Designing a minibinder against Prevent-host-death protein

The target is Prevent-host-death protein: MKTEARPSFKSSELSRSSADVFAEASDHPVTVTRRDGENLTLMSEREDRARNELLEIAGQLIGAATMNDGNLTRFMTDHFPWMLAFSPQDQDECARDVLNAARASFSVGQSHLALSTLTSWRETAEAIAAGLGESPVEWLEDDEPVERP

The starting binder is: SEDIWEIVEYILEILREAGLLKVAPVWSDDDEVWDKIREVLEEAKRGEITLPQAFHKILMILRNL

Predicted starting complex, target first:
């Protein structure tokens, strides 16, 4: 449940207590109130990118509104070309995951889920480019149980 | 068993080099996180998910999601 009001600081607090303001802004967006202007929002670059990526995903949803699931994957792969590192099955899984995370983010206003999901899939594509899965992993040493560290 | 550990170490080293791990390796701090990662790797071992899907799920677990 999203019950937290966005923290608010006066512009004078930005001058006198900047460390506190920056610490809060690094965790989540904050409002800066001004005597003679509309409120401003201060946020990390990470949060700004997350919001921009969520808007791009929303654009993909709008573009795909009349298409089946396979066409959605094509639209998203066009926008996120790193998805081409995946098999078609994994492209579909990535697209589904990102869209579901975006739907959840829209529903509760939490951009972190969409960003984390998109970032984790991109990092997976980077790992494939670095060699993930090129060597067979002998998963099936079945004569021994998996043990904790 | 050691093969699963080597894959976990490989994944965590990639994350550490990318600056995504802010503190000590996660499994040393939380048995619940290790149990979740092990379950994902067992799914991949059984062929229920692909290795990229497992990698993605592990990254999500490390982000506490």
């Amino acid at each position: 449940m999203k019950t937290e009001a966005r923290p608010s600081f006066k512009s004078s607090e930005l001058s006198r207590s900047s460390a506190d303001v920056f610490a809060e802004a690094s965790d989540h967006p904050v409002t800066v109130t001004r005597r003679d202007g509309e409120n401003l929002t201060l946020m990390s670059e990470r949060e700004d990118r997350a919001r921009n990526e969520l808007l791009e995903i929303a654009g993909q949803l709008i573009g795909a509104a009349t298409m089946n699931d396979g066409n959605l994957t094509r639209f998203m792969t066009d926008h996120f070309p790193w998805m081409l590192a995946f098999s078609p099955q994994d492209q579909d899984e990535c697209a589904r995951d990102v869209l579901n995370a975006a739907r959840a983010s829209f529903s509760v206003g939490q951009s972190h889920l969409a960003l984390s999901t998109l970032t984790s899939w991109r990092e997976t594509a980077e790992a494939i480019a670095a060699g993930l899965g090129e060597s067979p992993v002998e998963w099936l040493e079945d004569d021994e149980p998996v043990e904790r560290p | 068993s050691e093969d699963i550990w080597e894959i976990v170490e490989y994944i965590l080293e990639i994350l550490r080099e990318a600056g995504l791990l802010k503190v000590a390796p996660v499994w040393s701090d939380d048995d619940e996180v290790w149990d979740k990662i092990r379950e994902v790797l067992e799914e991949a071992k059984r062929g229920e998910i692909t290795l990229p899907q497992a990698f993605h799920k592990i990254l999500m677990i490390l982000r506490n999601l």

All structures and binding outcomes described here are predicted by computation, and none has been measured in a laboratory.

What does E2M/I7V do to the starting design, our first reference? Binder E2, in the opening loop, has no lasting partner, while I7 in helix 1 rests against target V137 and W139.

Result: The modelled interaction gets stronger, and this candidate becomes the reference, on which candidates are built until one surpasses it. M2 forms backbone-to-backbone hydrogen bonds with target E138 and L140, and V7 keeps the W139 contact. Binder S1 also reaches target L140, while binder D3 and W5 engage target V146. Closer pairing with this target loop may explain the gain, but neither substitution can be credited alone.

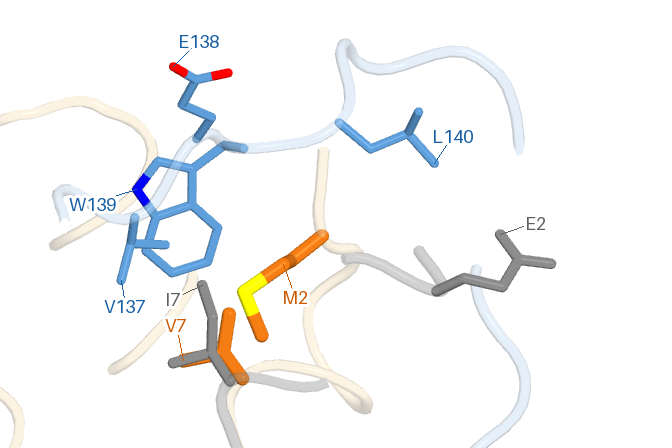
E2M/I7V beside target V137, E138, W139 and L140, with old side chains in gray, new ones in orange and target residues in blue. Here and below, any dashes link polar atoms that lie close in one sampled model; the text follows the consensus of the predictions, so the two can differ.

How does R63I fare? In helix 3, binder R63 touches target S116, hydrogen-bonds to S120 and forms a salt bridge with E123.

Result: This candidate is inferior by the score. Isoleucine only grazes the two serines, and although binder H56 gains hydrogen bonds, contacts near the binder's N-terminus are lost. The missing charge pair is a likely cause.

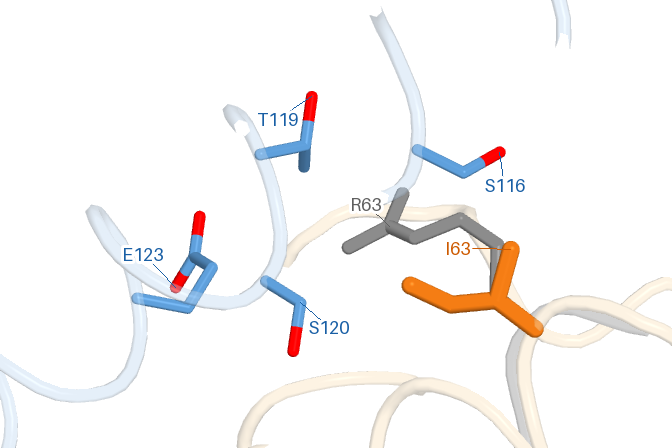
R63I with target S116, S120 and E123.

What happens with I4W/V7W? Both binder residues lie in helix 1, against target W139.

Result: The pair is predicted to destabilize the complex. W4 contacts target W139 and V146, and W7 meets target V137, but binder M2 loses its backbone bond to target L140, and binder D3 and W5 lose interactions with target V146. Two bulky rings may disturb the fit along this loop.

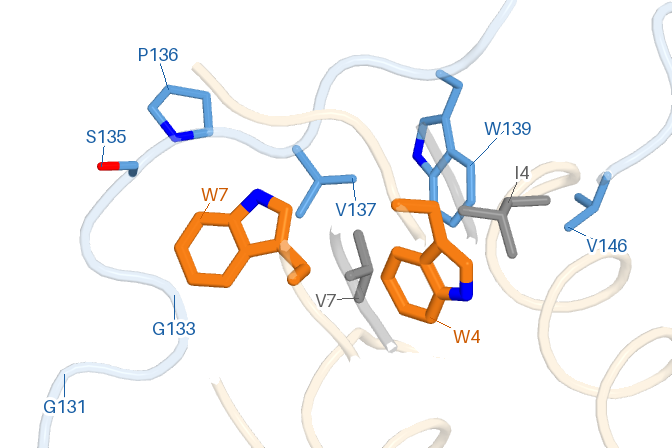
I4W/V7W near target V137, W139 and V146.

What about D30Q/T50Y, in two binder loops? D30 brushes target R148, while T50 sits against target D90 and hydrogen-bonds to it.

Result: By the score, this candidate is far inferior. The binder cannot be placed reliably, so its new contacts are unknown. Tyrosine may be too large to reproduce the threonine's bond, though the two substitutions cannot be separated here.

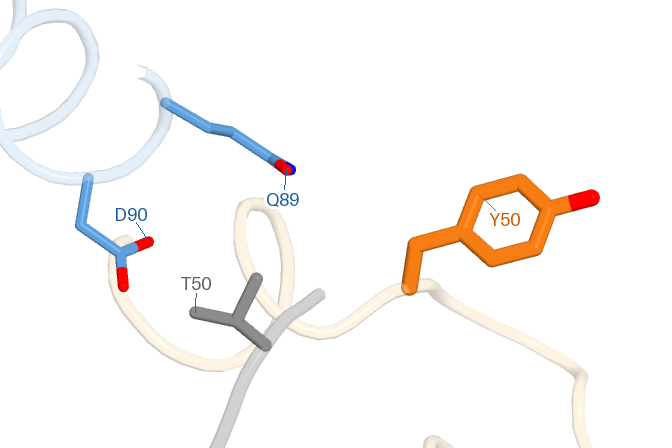
T50Y shown with target Q89 and D90.

Does F55Y make a difference? Binder F55, in helix 3, nestles against target T124, A127 and L132.

Result: Predicted binding is about the same, and the reference keeps F55. Tyrosine touches the same residues, although binder Y10 loses contact with target V137. The site seems to accept either ring, with no evident use for the hydroxyl.

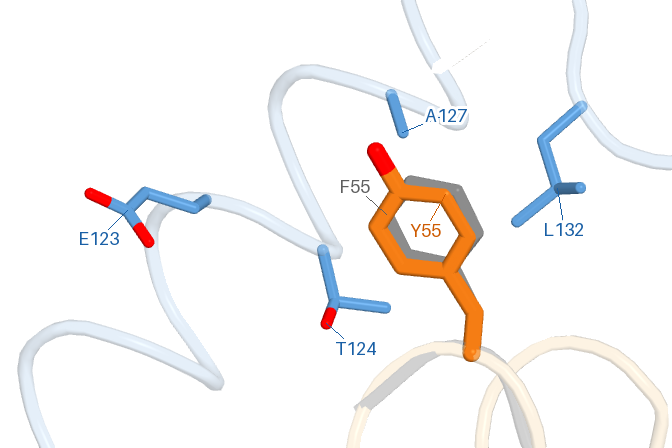
F55Y among target E123, T124, A127 and L132.

What follows from H56S? Binder H56, in helix 3, lies against target T117, S120 and W121 and hydrogen-bonds to W121.

Result: A much weaker binder is expected, and no dependable bound arrangement emerges. Serine is probably too short to supply the ring's combination of packing and hydrogen bonding.

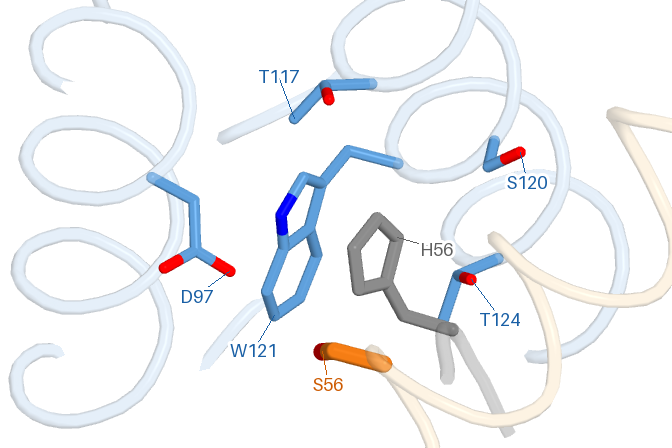
H56S with target D97, T117, S120, W121 and T124.

How does the complex respond to K45L? Binder K45, in helix 2, leans on target W139 and hydrogen-bonds to the backbone of L140.

Result: The modelled interaction gets much weaker. Leucine finds no consistent partner, and binder S1 and W5 lose interactions with the target loop. It has neither lysine's hydrogen-bonding tip nor its positive charge, which plausibly suits the acidic target stretch from E141 to E144.

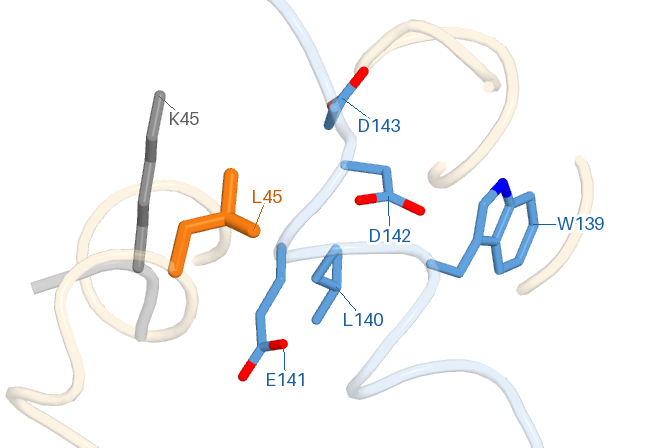
K45L beside target residues W139 through D143.

What does S1T change? The binder's first residue touches target L140.

Result: The score hardly moves, so S1 stays. Threonine contacts target E138 instead, apparently trading one small contact at the chain's end for another.

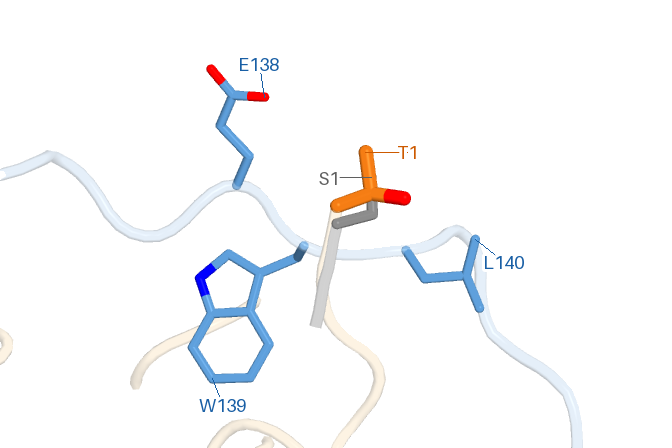
S1T with target E138, W139 and L140.

What is the effect of D30M? This binder loop aspartate makes only glancing contact with target R148.

Result: The substitution is predicted to destabilize the complex. Methionine likewise skims R148, and binder W5 loses its hydrogen bond to the backbone of target V146. The local contacts explain little, though a negative charge near the arginine may help even at a distance.

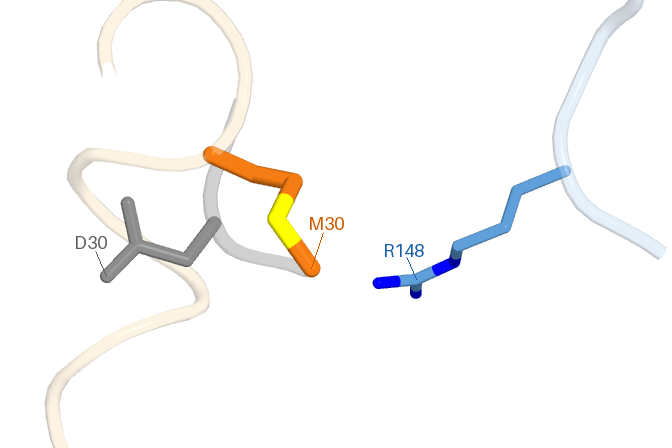
D30M and target R148.

How does A44M compare with the reference? Binder A44, in helix 2, sets its methyl group against target W139.

Result: It is superior by the score and becomes the new reference. M44 also contacts W139, and its longer, flexible side chain may cover the ring more fully. The gain comes despite binder Y10 leaving target V137, binder L41 leaving target W139, and binder K45 losing its bond to the target backbone.

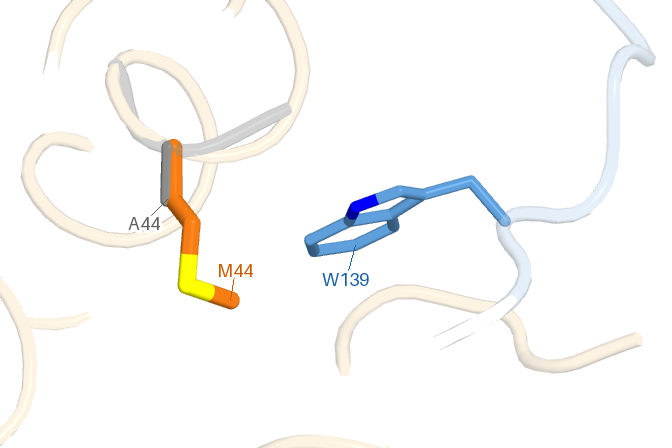
A44M beside target W139.

What comes of T50S? Binder T50 both touches and hydrogen-bonds to target D90.

Result: Predicted stability is essentially unchanged, and T50 is retained. Serine preserves the hydrogen bond, suggesting that the hydroxyl matters more than the methyl. Elsewhere, binder P52 loses target D90 and binder M44 gains target V137.

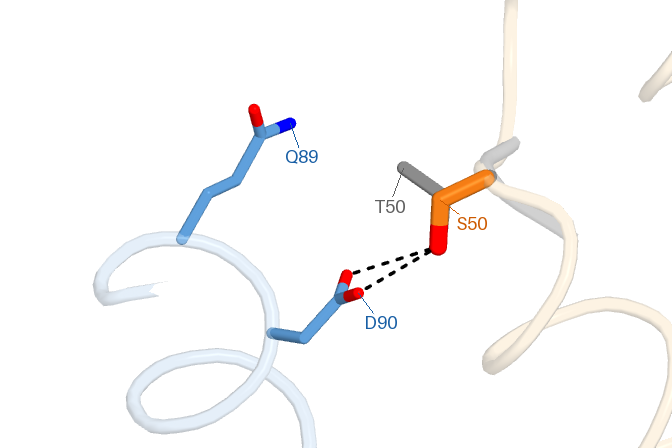
T50S with target Q89 and D90.

Where does L20W/H56L lead? Binder L20, in a loop, contacts target E123, while binder H56 rests on target T117 and W121, hydrogen-bonding to the latter.

Result: This candidate is far inferior by the score, and its position on the target is too uncertain to read contacts from. Leucine cannot make histidine's side-chain hydrogen bond, an explanation consistent with H56S, but the bulky W20 may also contribute.

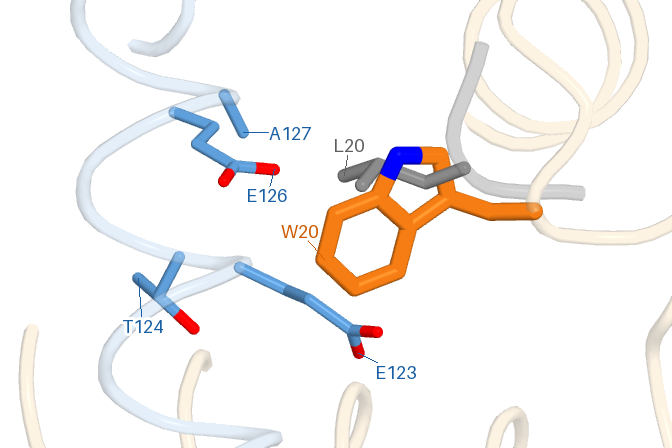
L20W near target E123, T124, E126 and A127.

What does K45D do? In the current reference, binder K45 lies against target W139.

Result: It is predicted to destabilize the complex greatly. Aspartate touches target L140 instead and sits close to the negative D142, while several other contacts along that loop rearrange. Replacing a positive charge with a repelling one is the probable cost.

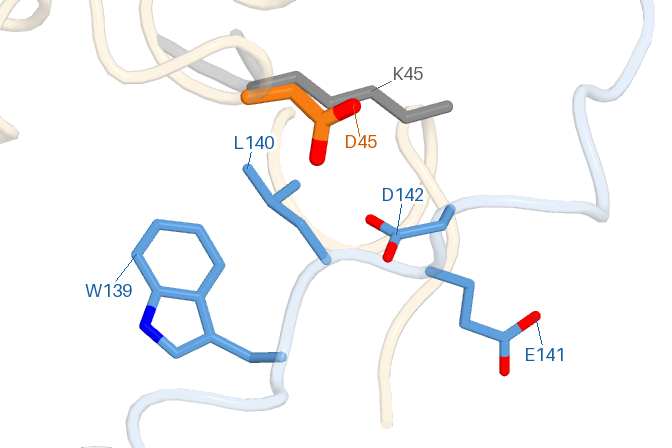
K45D with target W139, L140, E141 and D142.

How does K45M/L51M turn out? Binder K45 contacts target W139, and binder L51, in helix 3, contacts target L132.

Result: The candidate is expected to be a much weaker binder. Each methionine keeps its predecessor's partner, but binder D3, Y10, I14 and L20 lose or change contacts. Removing lysine's charge may again matter, although L51M could share the responsibility.

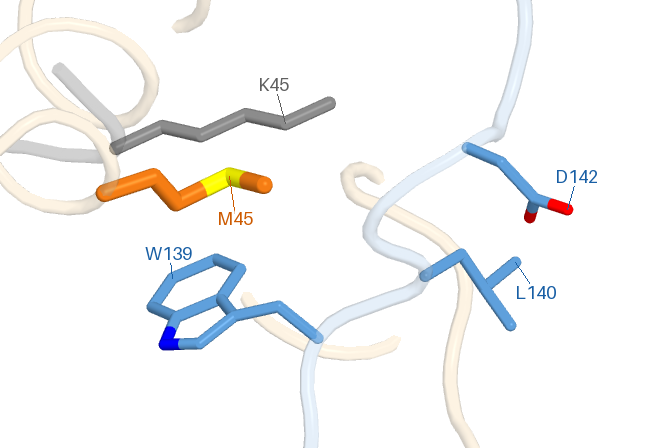
K45M beside target W139, L140 and D142.

And K45E? This places glutamate where the binder's lysine meets target W139.

Result: The modelled interaction weakens sharply. E45 scarcely reaches target L140, and binder W5 loses its bond to the target V146 backbone. Like aspartate, glutamate presumably brings an unsuitable charge to an acidic loop.

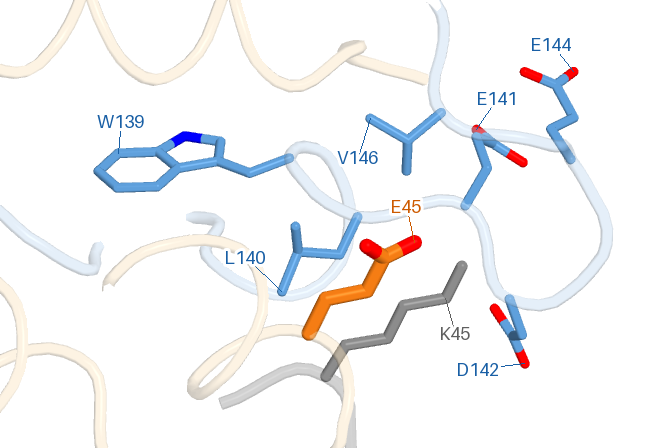
K45E with target W139, L140, E141, D142 and E144.

What happens with S28H? Binder S28, in a loop, has only a faint contact with target R148.

Result: Candidate and reference are about level by the score, so S28 remains. Histidine is similarly marginal to R148, suggesting that this position contributes little to the interface.

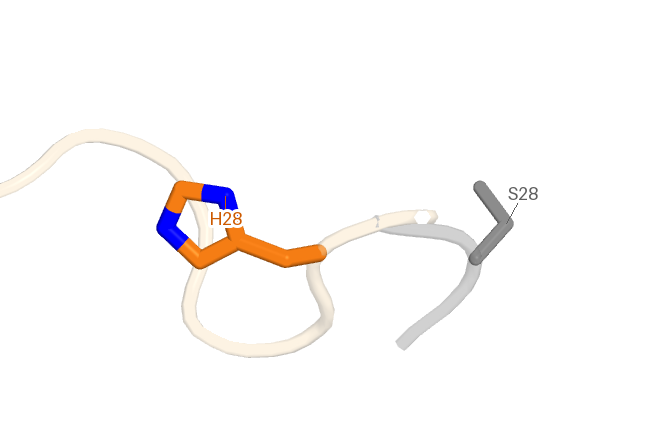
S28H on the binder, with no target residue near enough to be drawn.

How does K45L fare now that its neighbor is M44? Here binder K45 touches target W139 without the earlier backbone hydrogen bond.

Result: A weaker binder is again expected. Leucine holds no stable contact, and binder S1, M2 and D3 lose interactions, although binder W27 gains target P149. Since the lysine's hydrogen bond is already absent, charge looks like the more general explanation.

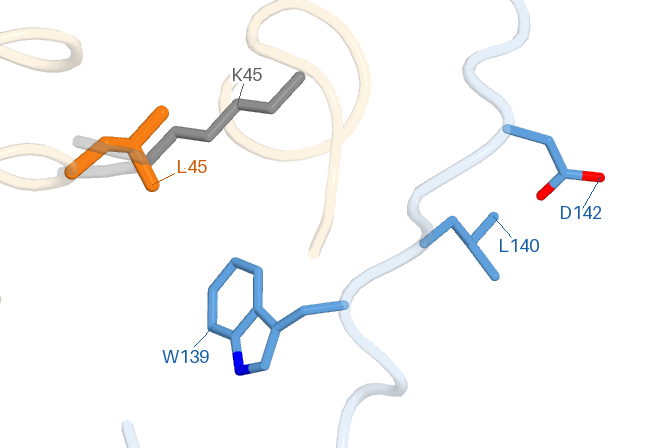
K45L near target W139, L140 and D142.

What is the effect of A18L? Binder A18, in helix 1, just brushes target A127 and A130.

Result: The substitution is predicted to stabilize the complex and is carried into the reference. Leucine settles against target A127, probably filling nonpolar space that alanine is too short to occupy.

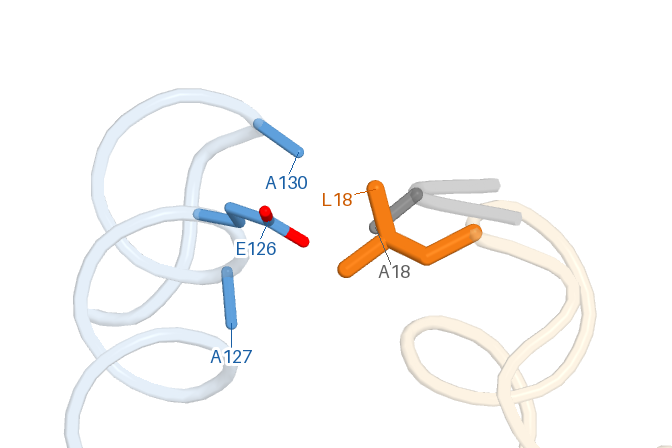
A18L with target E126, A127 and A130.

What does W34D change? Binder W34, in helix 2, lies against target R148.

Result: The modelled interaction gets far weaker. Aspartate still touches R148 and forms a salt bridge with it, but binder D31 loses its own bridge to that arginine. The binder seems merely to relocate a charge pair while giving up a broad aromatic surface well suited to arginine.

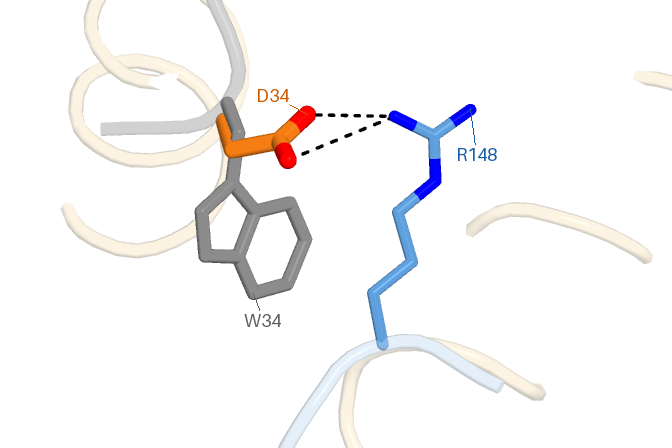
W34D beside target R148.

The best design overall carries E2M/I7V/A18L/A44M. It is far superior to the start by the score, and its interface is predicted with confidence.

Its sequence is: SMDIWEVVEYILEILRELGLLKVAPVWSDDDEVWDKIREVLEEMKRGEITLPQAFHKILMILRNL

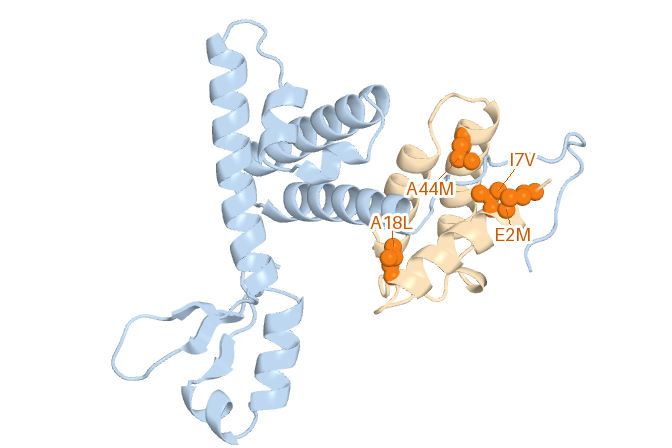
The whole final complex, with the target in pale blue, the binder in pale orange and side chains that differ from the start as orange spheres.

What, then, does this target want from a binder? Along the target's helices, the predictions favor histidine at binder position 56, packing and hydrogen-bonding around target S120 and W121, and arginine at binder 63, opposite target E123. Threonine or serine at binder 50 serves target D90. Phenylalanine or tyrosine at binder 55 covers the patch around target A127 and L132, and leucine at binder 18 adds packing on A127.

Along the target's extended tail, they favor backbone pairing between binder position 2 and target E138 and L140, seen with M2 and V7 together. Target W139 is best served by moderate nonpolar side chains, notably binder M44, with binder K45 supplying a positive charge that pairs with target D143 in the final model. Target R148 suits the combination of aromatic W34 and acidic D31 on the binder.

The predictions argue against paired tryptophans at binder 4 and 7, nonpolar or acidic replacements for K45, methionine for D30, isoleucine for R63, and exchanging the rings of W34 or H56 for small polar side chains.